# Reshaping a nanobody against ferrous iron transport protein A

The surface this nanobody covered on ferrous iron transport protein A, from Planctomycetota, had two parts. One was a short strand with exposed backbone, flanked by a lysine and an arginine. The other was a neighboring hydrophobic patch of valine and leucine side chains. All structures and binding effects described here are computed, and only experiments could confirm them.

Target sequence: MHRRPPPALIDHVHGDKLIALDRVPPGQSVQIARLVGCPEHVRRLEEMGLRPGVVVHVVRHGRPCIVRSGSSRLCFRCSDLLGVLVHNCPVANE

Starting nanobody: QVQLQESGGGLVQAGGSLRLSCTASGRTSSIISMGWFRQAPGKEREFVATVLFIGGITDYADSVKGRFTISRDNAKNTVYLQMNSLKPEDTAVYYCAADRFGFSRLSDDYDYWGQGTQVTVSS

This is the structural model for those sequences.
């Protein structure tokens, strides 16, 4: 199969799949579905604004991983984002 | 490259128990969830159970909920499927699968597969 890549997050994944935010390609905006991990870590992520329903834009992965929520830029270690699960459906148009 | 090896299948009487194991080897650091699927003769492959490594979050098919338990050994790249109260309807080839991106009930979402292990439940 030699067609152009579709706009979907991952070519072969179904839309109901939950994806770790660490694995979302840079340049995508996605909606947070749930947070998983130890309670203290989950609480810290929520305090920074990463909550179910929130849309975030992945700016880059690396050290640090940078995401944008509204006008705010948030910096994380990428391992922190493995516990942030998002819907496998890019948020349409900005 | 990731290789998955299942073990623990066999013949068991109805009401009995079996424990399946699946060990991942190779470049396993990218895997974040593993699961089990099964396929009976003449039927489509169906989801059984999955576990997300972060947080230990699990999901089960309704047909096995309460009877089967998926777990992970944190010290090993191994997941287990404990199967209790087995029924003839559980007879199938059981496949281990691994996913690099997330958490899913859909077989198409899994990147790596084992060769399968036969489970036969006699009445």
């Amino acid at each position: 199969m030699h067609r152009r890549p579709p706009p979907a997050l991952i070519d072969h994944v179904h839309g109901d799949k939950l994806i770790a935010l660490d694995r979302v390609p840079p340049g995508q905006s996605v909606q947070i579905a749930r947070l998983v991990g130890c309670p203290e870590h989950v609480r810290r992520l929520e305090e920074m604004g990463l909550r179910p329903g929130v849309v975030v834009h992945v700016v880059r992965h690396g050290r640090p991983c940078i995401v944008r929520s509204g006008s705010s830029r948030l910096c994380f270690r990428c391992s922190d984002l493995l516990g942030v699960l998002v819907h496998n459906c890019p948020v349409a148009n900005e | 490259q990731v290789q998955l090896q299942e073990s623990g299948g066999g013949l068991v009487q109805a009401g009995g128990s079996l424990r399946l194991s699946c060990t991942a080897s190779g470049r396993t650091s990218s895997i974040i969830s593993m699961g089990w699927f099964r396929q009976a003769p003449g039927k489509e492959r169906e989801f059984v159970a999955t576990v997300l490594f972060i947080g230990g979050i699990t999901d089960y098919a309704d047909s096995v909920k309460g009877r089967f338990t998926i777990s992970r050994d944190n010290a090993k790249n191994t997941v287990y499927l404990q199967m209790n109260s087995l029924k003839p309807e559980d007879t199938a080839v059981y496949y281990c699968a691994a996913d690099r991106f997330g958490f899913s009930r859909l077989s198409d979402d899994y990147d790596y597969w084992g060769q399968g292990t036969q489970v036969t439940v006699s009445s």

Residues are numbered sequentially along each chain, without an antibody numbering scheme. In the starting model, the binder's CDR3 loop formed backbone hydrogen bonds with the target's strand at Leu18 and Ala20, and a salt bridge with Lys17. CDR1 reached target Arg23, while CDR2 covered Val36, Leu82 and Leu85. Each trial changed the parent, meaning the best design so far. Changed positions always belong to the binder.

## Trial 1: S104R and D108S

In CDR3, Ser104 rested against target Lys17, and Asp108 grazed target His12. The pair of changes brought a large predicted loss. No reliable binding pose emerged. Adding a positive charge and removing a negative one near a lysine may have been unfavorable, though neither change was tested alone.

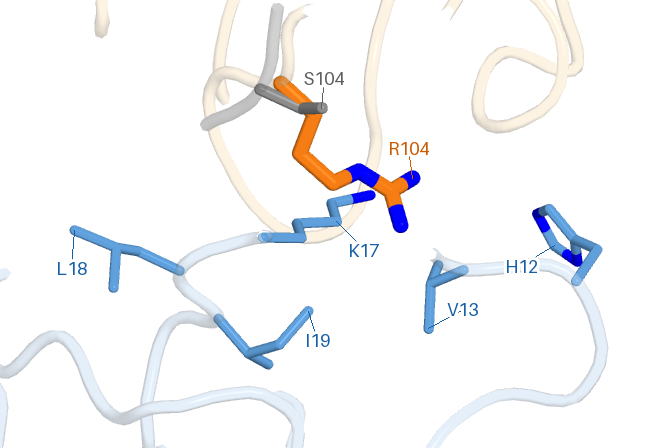
S104R laid onto the parent's pose near Lys17 and Leu18, with the old side chain gray, the new one orange and target residues blue. Only one of the repeated predictions is pictured each time, with dashes for its possible hydrogen bonds; only those that persist from model to model count as bonds in the text.

## Trial 2: I32F and F53G

Ile32 in CDR1 brushed the target's Ala20, Arg23 and Leu82, whereas Phe53 in CDR2 had no consistent target contact. The variant ranked far lower and could not be placed with confidence. The new ring may have crowded the interface, or glycine may have loosened CDR2.

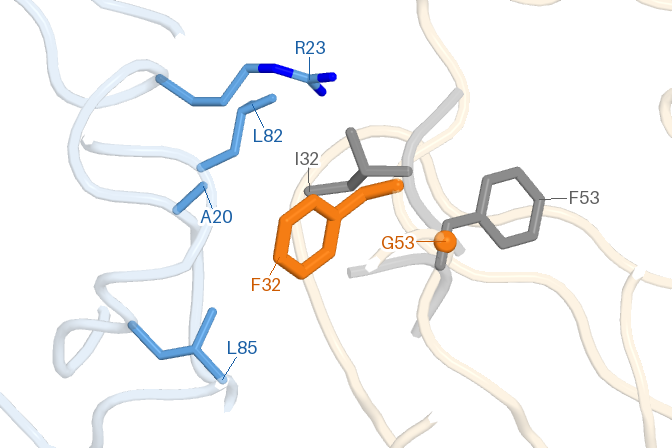
I32F and F53G with target Ala20, Arg23, Leu82 and Leu85.

## Trial 3: F101S

Phe101 in CDR3 lay against target Ile10 and Arg23 and made a backbone hydrogen bond with Ala20. The predicted effect was neutral, and the parent stayed. In a shifted pose, serine kept the backbone bond and added a hydrogen bond to Lys17, perhaps offsetting the ring's lost packing.

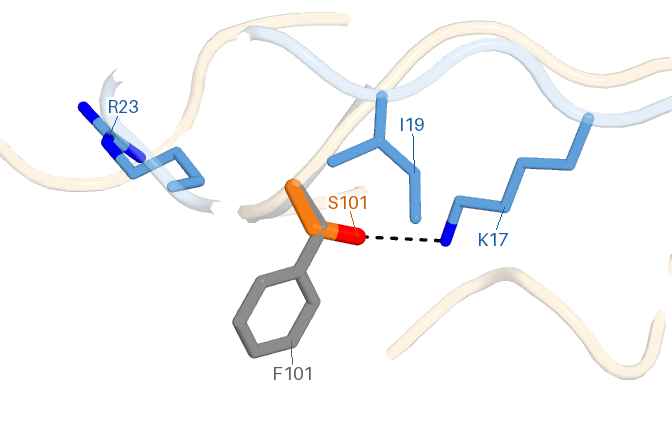
F101S near target Lys17, Ile19 and Arg23, with the old binder laid onto the new pose.

## Trial 4: I54V, G102E and L106Q

Ile54 covered the target's Val36, Leu82 and Gly83. Gly102 skimmed the stretch from Lys17 to Ala20, and Leu106 leaned on His14. This variant was far inferior by the score, with no dependable pose. Glutamate may not have fitted so close to the strand, but reduced hydrophobic contact at the other positions could also have mattered.

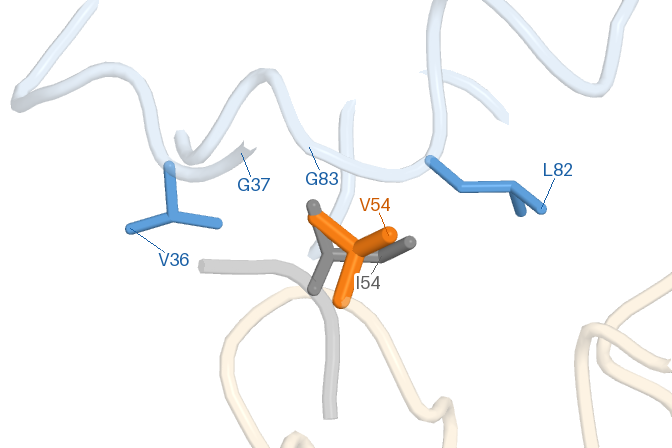
I54V with target Val36, Gly37, Leu82 and Gly83.

## Trial 5: S30N and L52F

Ser30 in CDR1 made a backbone hydrogen bond to target Arg23, and Leu52 in CDR2 touched target Leu85. The variant ranked higher and became the parent.

Asn30 preserved the bond, Phe52 reached both Val36 and Leu85, and the binder's Ile32 settled against Arg23. Fuller coverage of the hydrophobic patch is a plausible explanation, although the two changes were not separated.

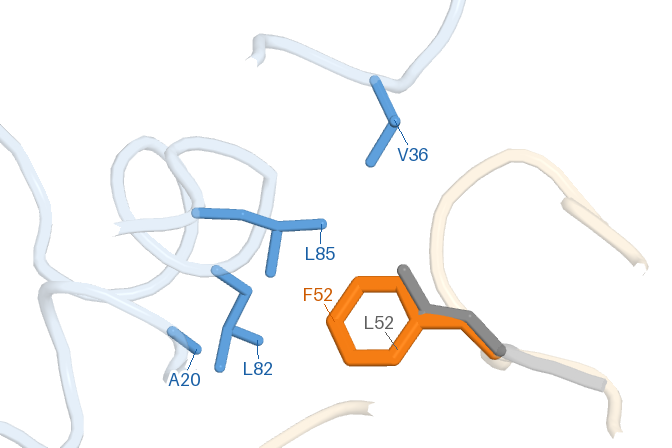
L52F with target Val36, Leu82 and Leu85.

## Trial 6: F103M

Phe103 paired its backbone with that of target Leu18. With methionine the design ranked about level, so phenylalanine was retained. The backbone hydrogen bond survived, suggesting that it did not need an aromatic side chain.

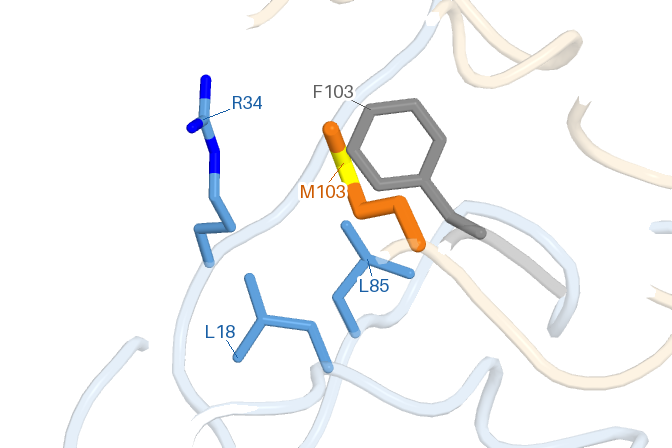
F103M with target Leu18, Arg34 and Leu85.

## Trial 7: G102Q and D109T

Gly102 sat lightly along the target strand, while Asp109 lay against Lys17 and made a backbone hydrogen bond to it. The predicted effect was strongly negative. With no trustworthy pose, the cause remained open: glutamine could have obstructed the strand, and threonine removed a negative charge near the lysine.

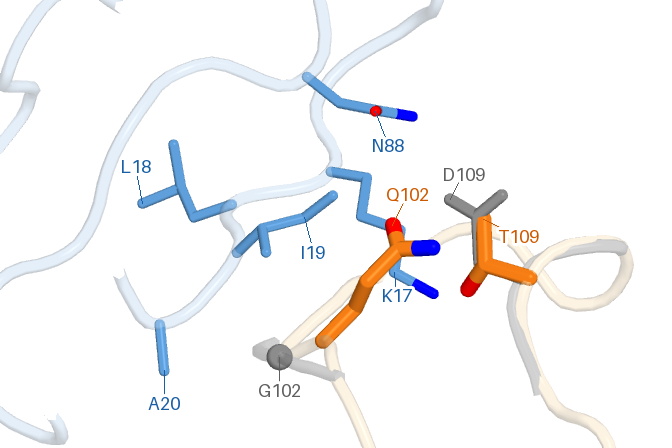
G102Q and D109T laid onto the parent's pose beside target Lys17 through Ala20.

## Trial 8: G55R

Gly55 in CDR2 made only glancing contact with target Gly37. Arginine there ranked far lower. It did reach Gly37 and Cys38, so the contacts alone did not explain the loss. The loop may have needed a backbone conformation that glycine adopts more easily.

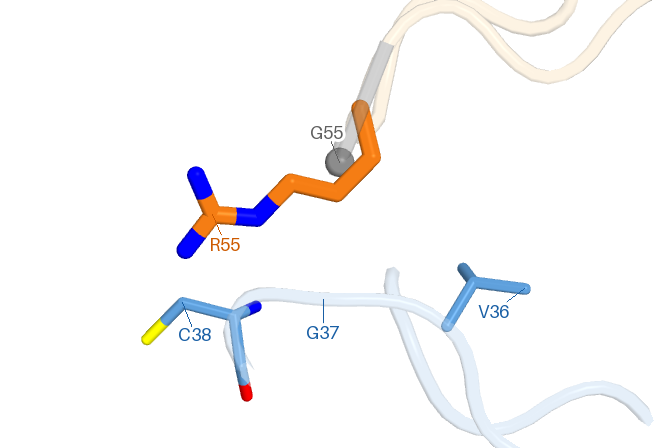
G55R with target Val36, Gly37 and Cys38.

## Trial 9: F101T

Phe101 still held its backbone bond with target Ala20 and pressed against Arg23. Threonine produced a predicted gain and was carried forward.

Thr101 kept both interactions and added a hydrogen bond to Lys17. Serine had offered a hydroxyl too, but lacked the Arg23 contact. Threonine's extra methyl group may have let it do both jobs, although serine was tested in an earlier parent.

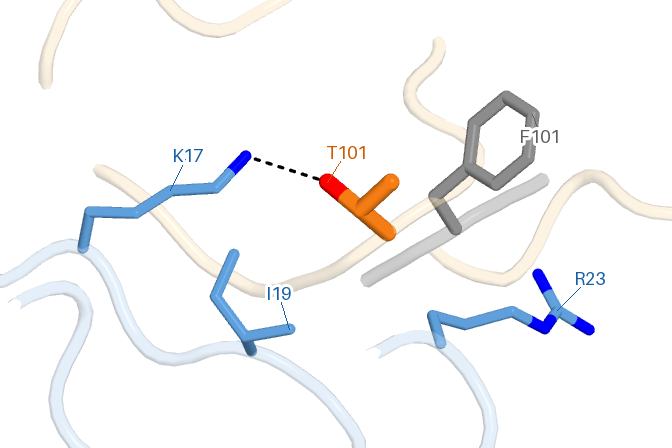
F101T with target Lys17, Ile19 and Arg23.

## Trial 10: L106I

Leu106 lay against the target's His14 and Gly15. Its isomer was about equal by the score and was not kept. Ile106 only brushed Asp16, which suggested that the original contacts contributed little.

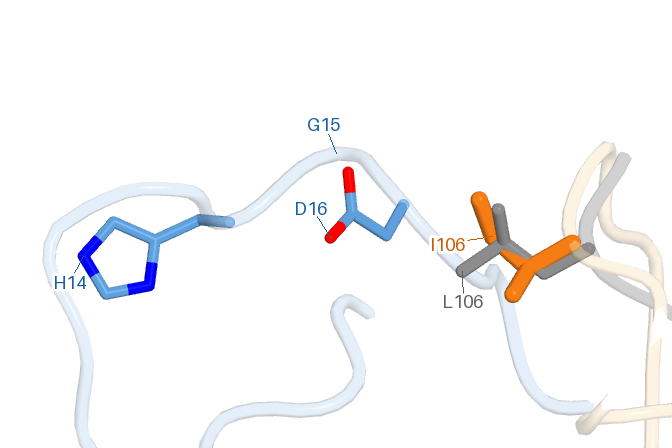
L106I with target His14, Gly15 and Asp16.

## Trial 11: I32L, R100T and F103I

Ile32 touched target Arg23, Arg100 made a backbone hydrogen bond to that same residue, and Phe103 was bonded to the backbone of Leu18. The combined predicted effect was positive, and all three changes entered the parent.

Leu32 now reached Leu82 as well as Arg23. Thr100 and Ile103 preserved their backbone bonds, and Ile103 also nestled against Leu18, while the binder's Asp109 lost its backbone bond to Lys17. Closer hydrophobic packing and less positive charge near Arg23 could both have helped, but no single change could be credited.

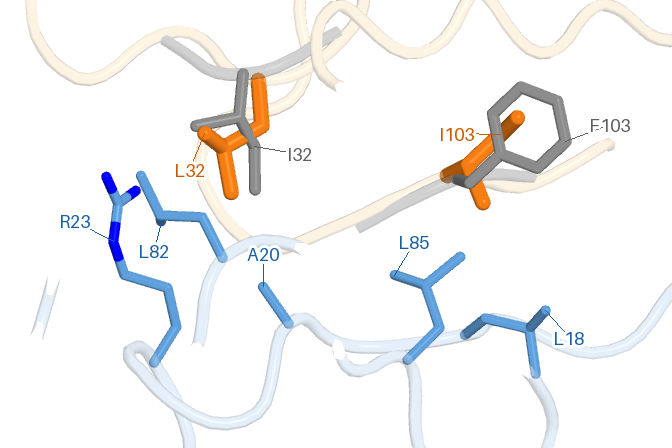
F103I and I32L with target Leu18, Ala20, Arg23, Leu82 and Leu85.

## Trial 12: F52V

Phe52 spanned target Val36 and Leu85. Shrinking it to valine caused a large predicted loss. Val52 had no lasting target contact, and other contacts vanished too: binder Leu32 with Leu82, Ile54 with Gly83, and Thr101 with Arg23.

Leucine had reached part of the patch, phenylalanine more, and valine none. This isolated change suggested that bulk here helped seat the surrounding interface.

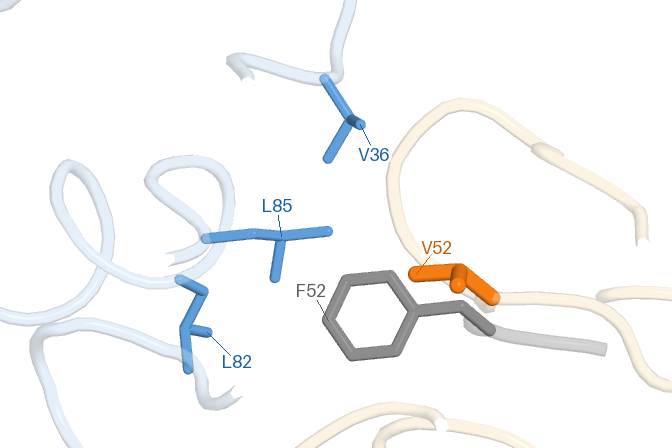
F52V with target Val36, Leu82 and Leu85.

## Trial 13: T100V, I103Y and S104Q

Thr100 made a backbone bond to target Arg23, Ile103 both bonded to and touched Leu18, and Ser104 adjoined Lys17. The variant was far inferior by the score and yielded no convincing pose. Two larger side chains along the strand may have disturbed the backbone pairing, though losing the hydroxyl at 100 could have contributed.

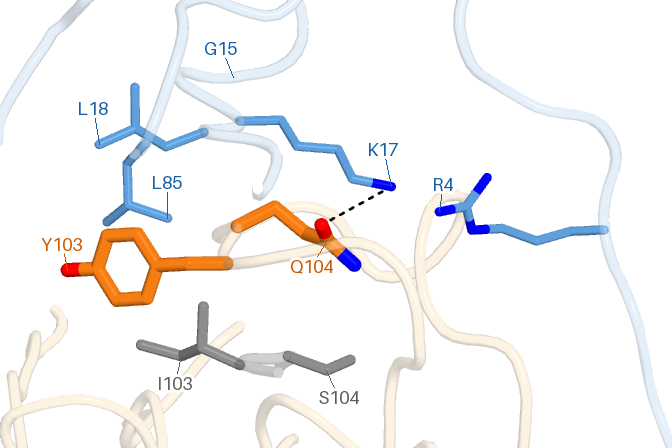
I103Y and S104Q with target Gly15, Lys17, Leu18 and Leu85.

## Trial 14: S104D, L106K and D109I

Ser104 and Asp109 both touched target Lys17, while Leu106 no longer had a stable contact in this parent. Changing all three gave a strongly negative predicted effect.

Asp104 and Ile109 still touched Lys17, and Lys106 grazed Gly15, so the contacts offered little explanation. Notably, the new aspartate formed no salt bridge despite sitting beside a lysine.

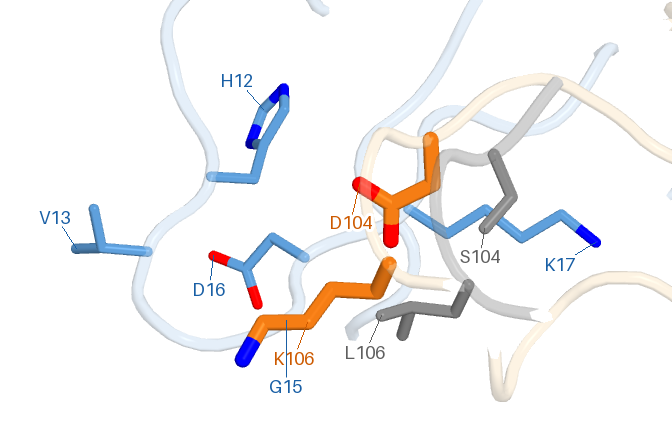
S104D and L106K with target His12, Gly15, Asp16 and Lys17.

## Trial 15: I103W and R105P

Ile103 met target Leu18 through both backbone bonding and packing, and Arg105 had no persistent target contact. This pair ranked far lower.

The pose moved. Trp103 kept the backbone bond but lost the packing, binder Thr101 came away from Arg23, and Pro105 made no steady contact. Tryptophan's bulk or proline's rigid backbone may have distorted CDR3.

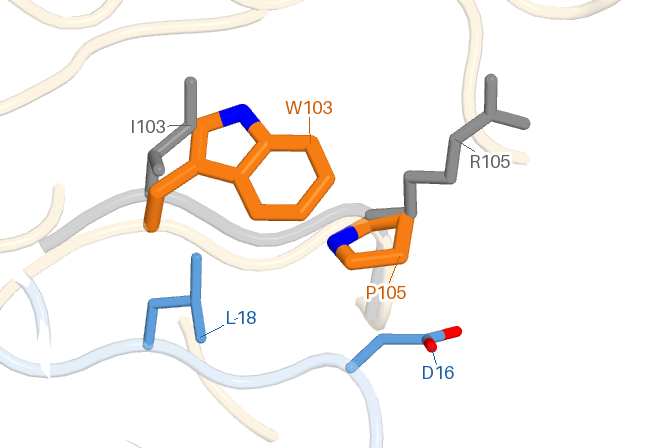
I103W and R105P near target Asp16 and Leu18, with the old binder laid onto the new pose.

## Trial 16: L32K and L106I

Leu32 lay against target Arg23 and Leu82, and Leu106 had no regular partner. There was no clear predicted gain or loss, so the parent stood.

Lys32 touched Ala20 and Arg23 and formed a salt bridge with Asp22, but left Leu82 and put its charge near the positive Arg23. Ile106 met Asp16, while binder Ile54 lost Val36 and Thr101 lost Arg23. The gains and costs may have canceled.

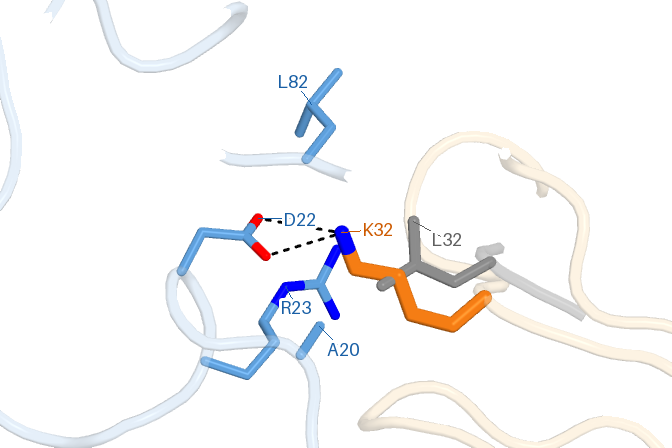
L32K with target Ala20, Asp22, Arg23 and Leu82.

## Trial 17: I57L and D99E

Ile57 in CDR2 touched target Val36, and Asp99 in CDR3 formed a salt bridge with Lys17. The variant ranked about the same and was not adopted.

Leu57 reached Arg34 as well as Val36. Glu99 lost the salt bridge, but the binder's Asp109 formed one with Lys17 instead, and Thr101 lost its Arg23 contact. The lysine's switch of acidic partner may have cushioned the change.

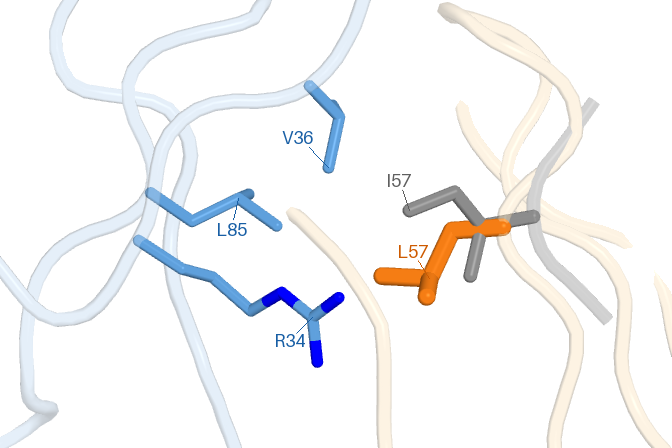
I57L with target Arg34, Val36 and Leu85.

## Trial 18: T100A and G102L

Thr100 held its backbone bond to target Arg23, and Gly102 lightly touched Lys17 through Ala20. The result was a large predicted loss, with no credible pose.

Glutamate, glutamine and leucine at 102 had now all accompanied this outcome despite their different chemistry. That pointed to a lack of room beside the strand, although each came with other changes.

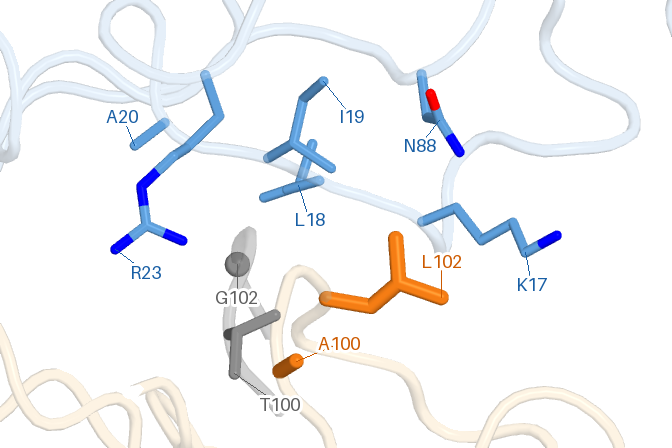
G102L and T100A with target Lys17 through Ala20 and Arg23.

## The resulting design

The best design came from trial 11 and carried S30N, I32L, L52F, R100T, F101T and F103I. It ranked far higher than the start, and its predicted interface was moderately confident.

Final nanobody: QVQLQESGGGLVQAGGSLRLSCTASGRTSNILSMGWFRQAPGKEREFVATVFFIGGITDYADSVKGRFTISRDNAKNTVYLQMNSLKPEDTAVYYCAADTTGISRLSDDYDYWGQGTQVTVSS

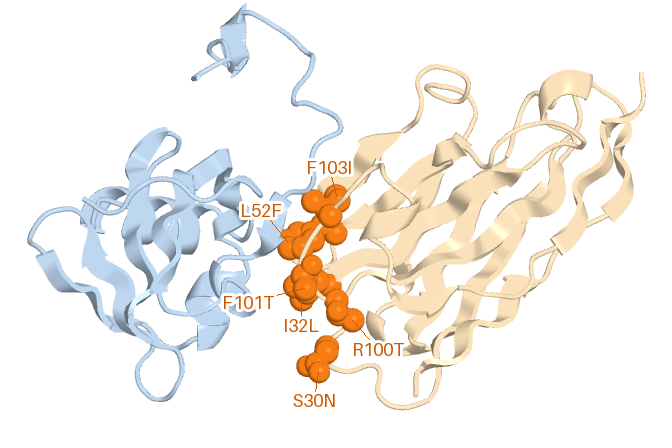
The final complex, with the target pale blue, the binder pale orange and side chains that differ from the start as orange spheres.

## What this target wants from a binder

Along the target's strand, the predictions favored backbone pairing from binder positions 101 and 103 to Ala20 and Leu18. Threonine suited 101, reaching both Lys17 and Arg23. The best design had glycine at 102, a medium-sized hydrophobic isoleucine at 103 and a small serine at 104. It also offered Lys17 an acidic partner in Asp99, with Asp109 nearby, and engaged Arg23 through backbone bonds from 30 and 100.

Over the target's Val36, Leu82 and Leu85, the predictions favored a large hydrophobic side chain at binder position 52, with phenylalanine supported by aliphatic residues at 32, 54 and 57.

The clearest changes to avoid were shrinking 52 to valine and replacing Gly55 with arginine, since each alone caused a large predicted loss. Combined changes also argued, less directly, against replacing Gly102, Ser104 or Asp109, and against tyrosine or tryptophan at 103.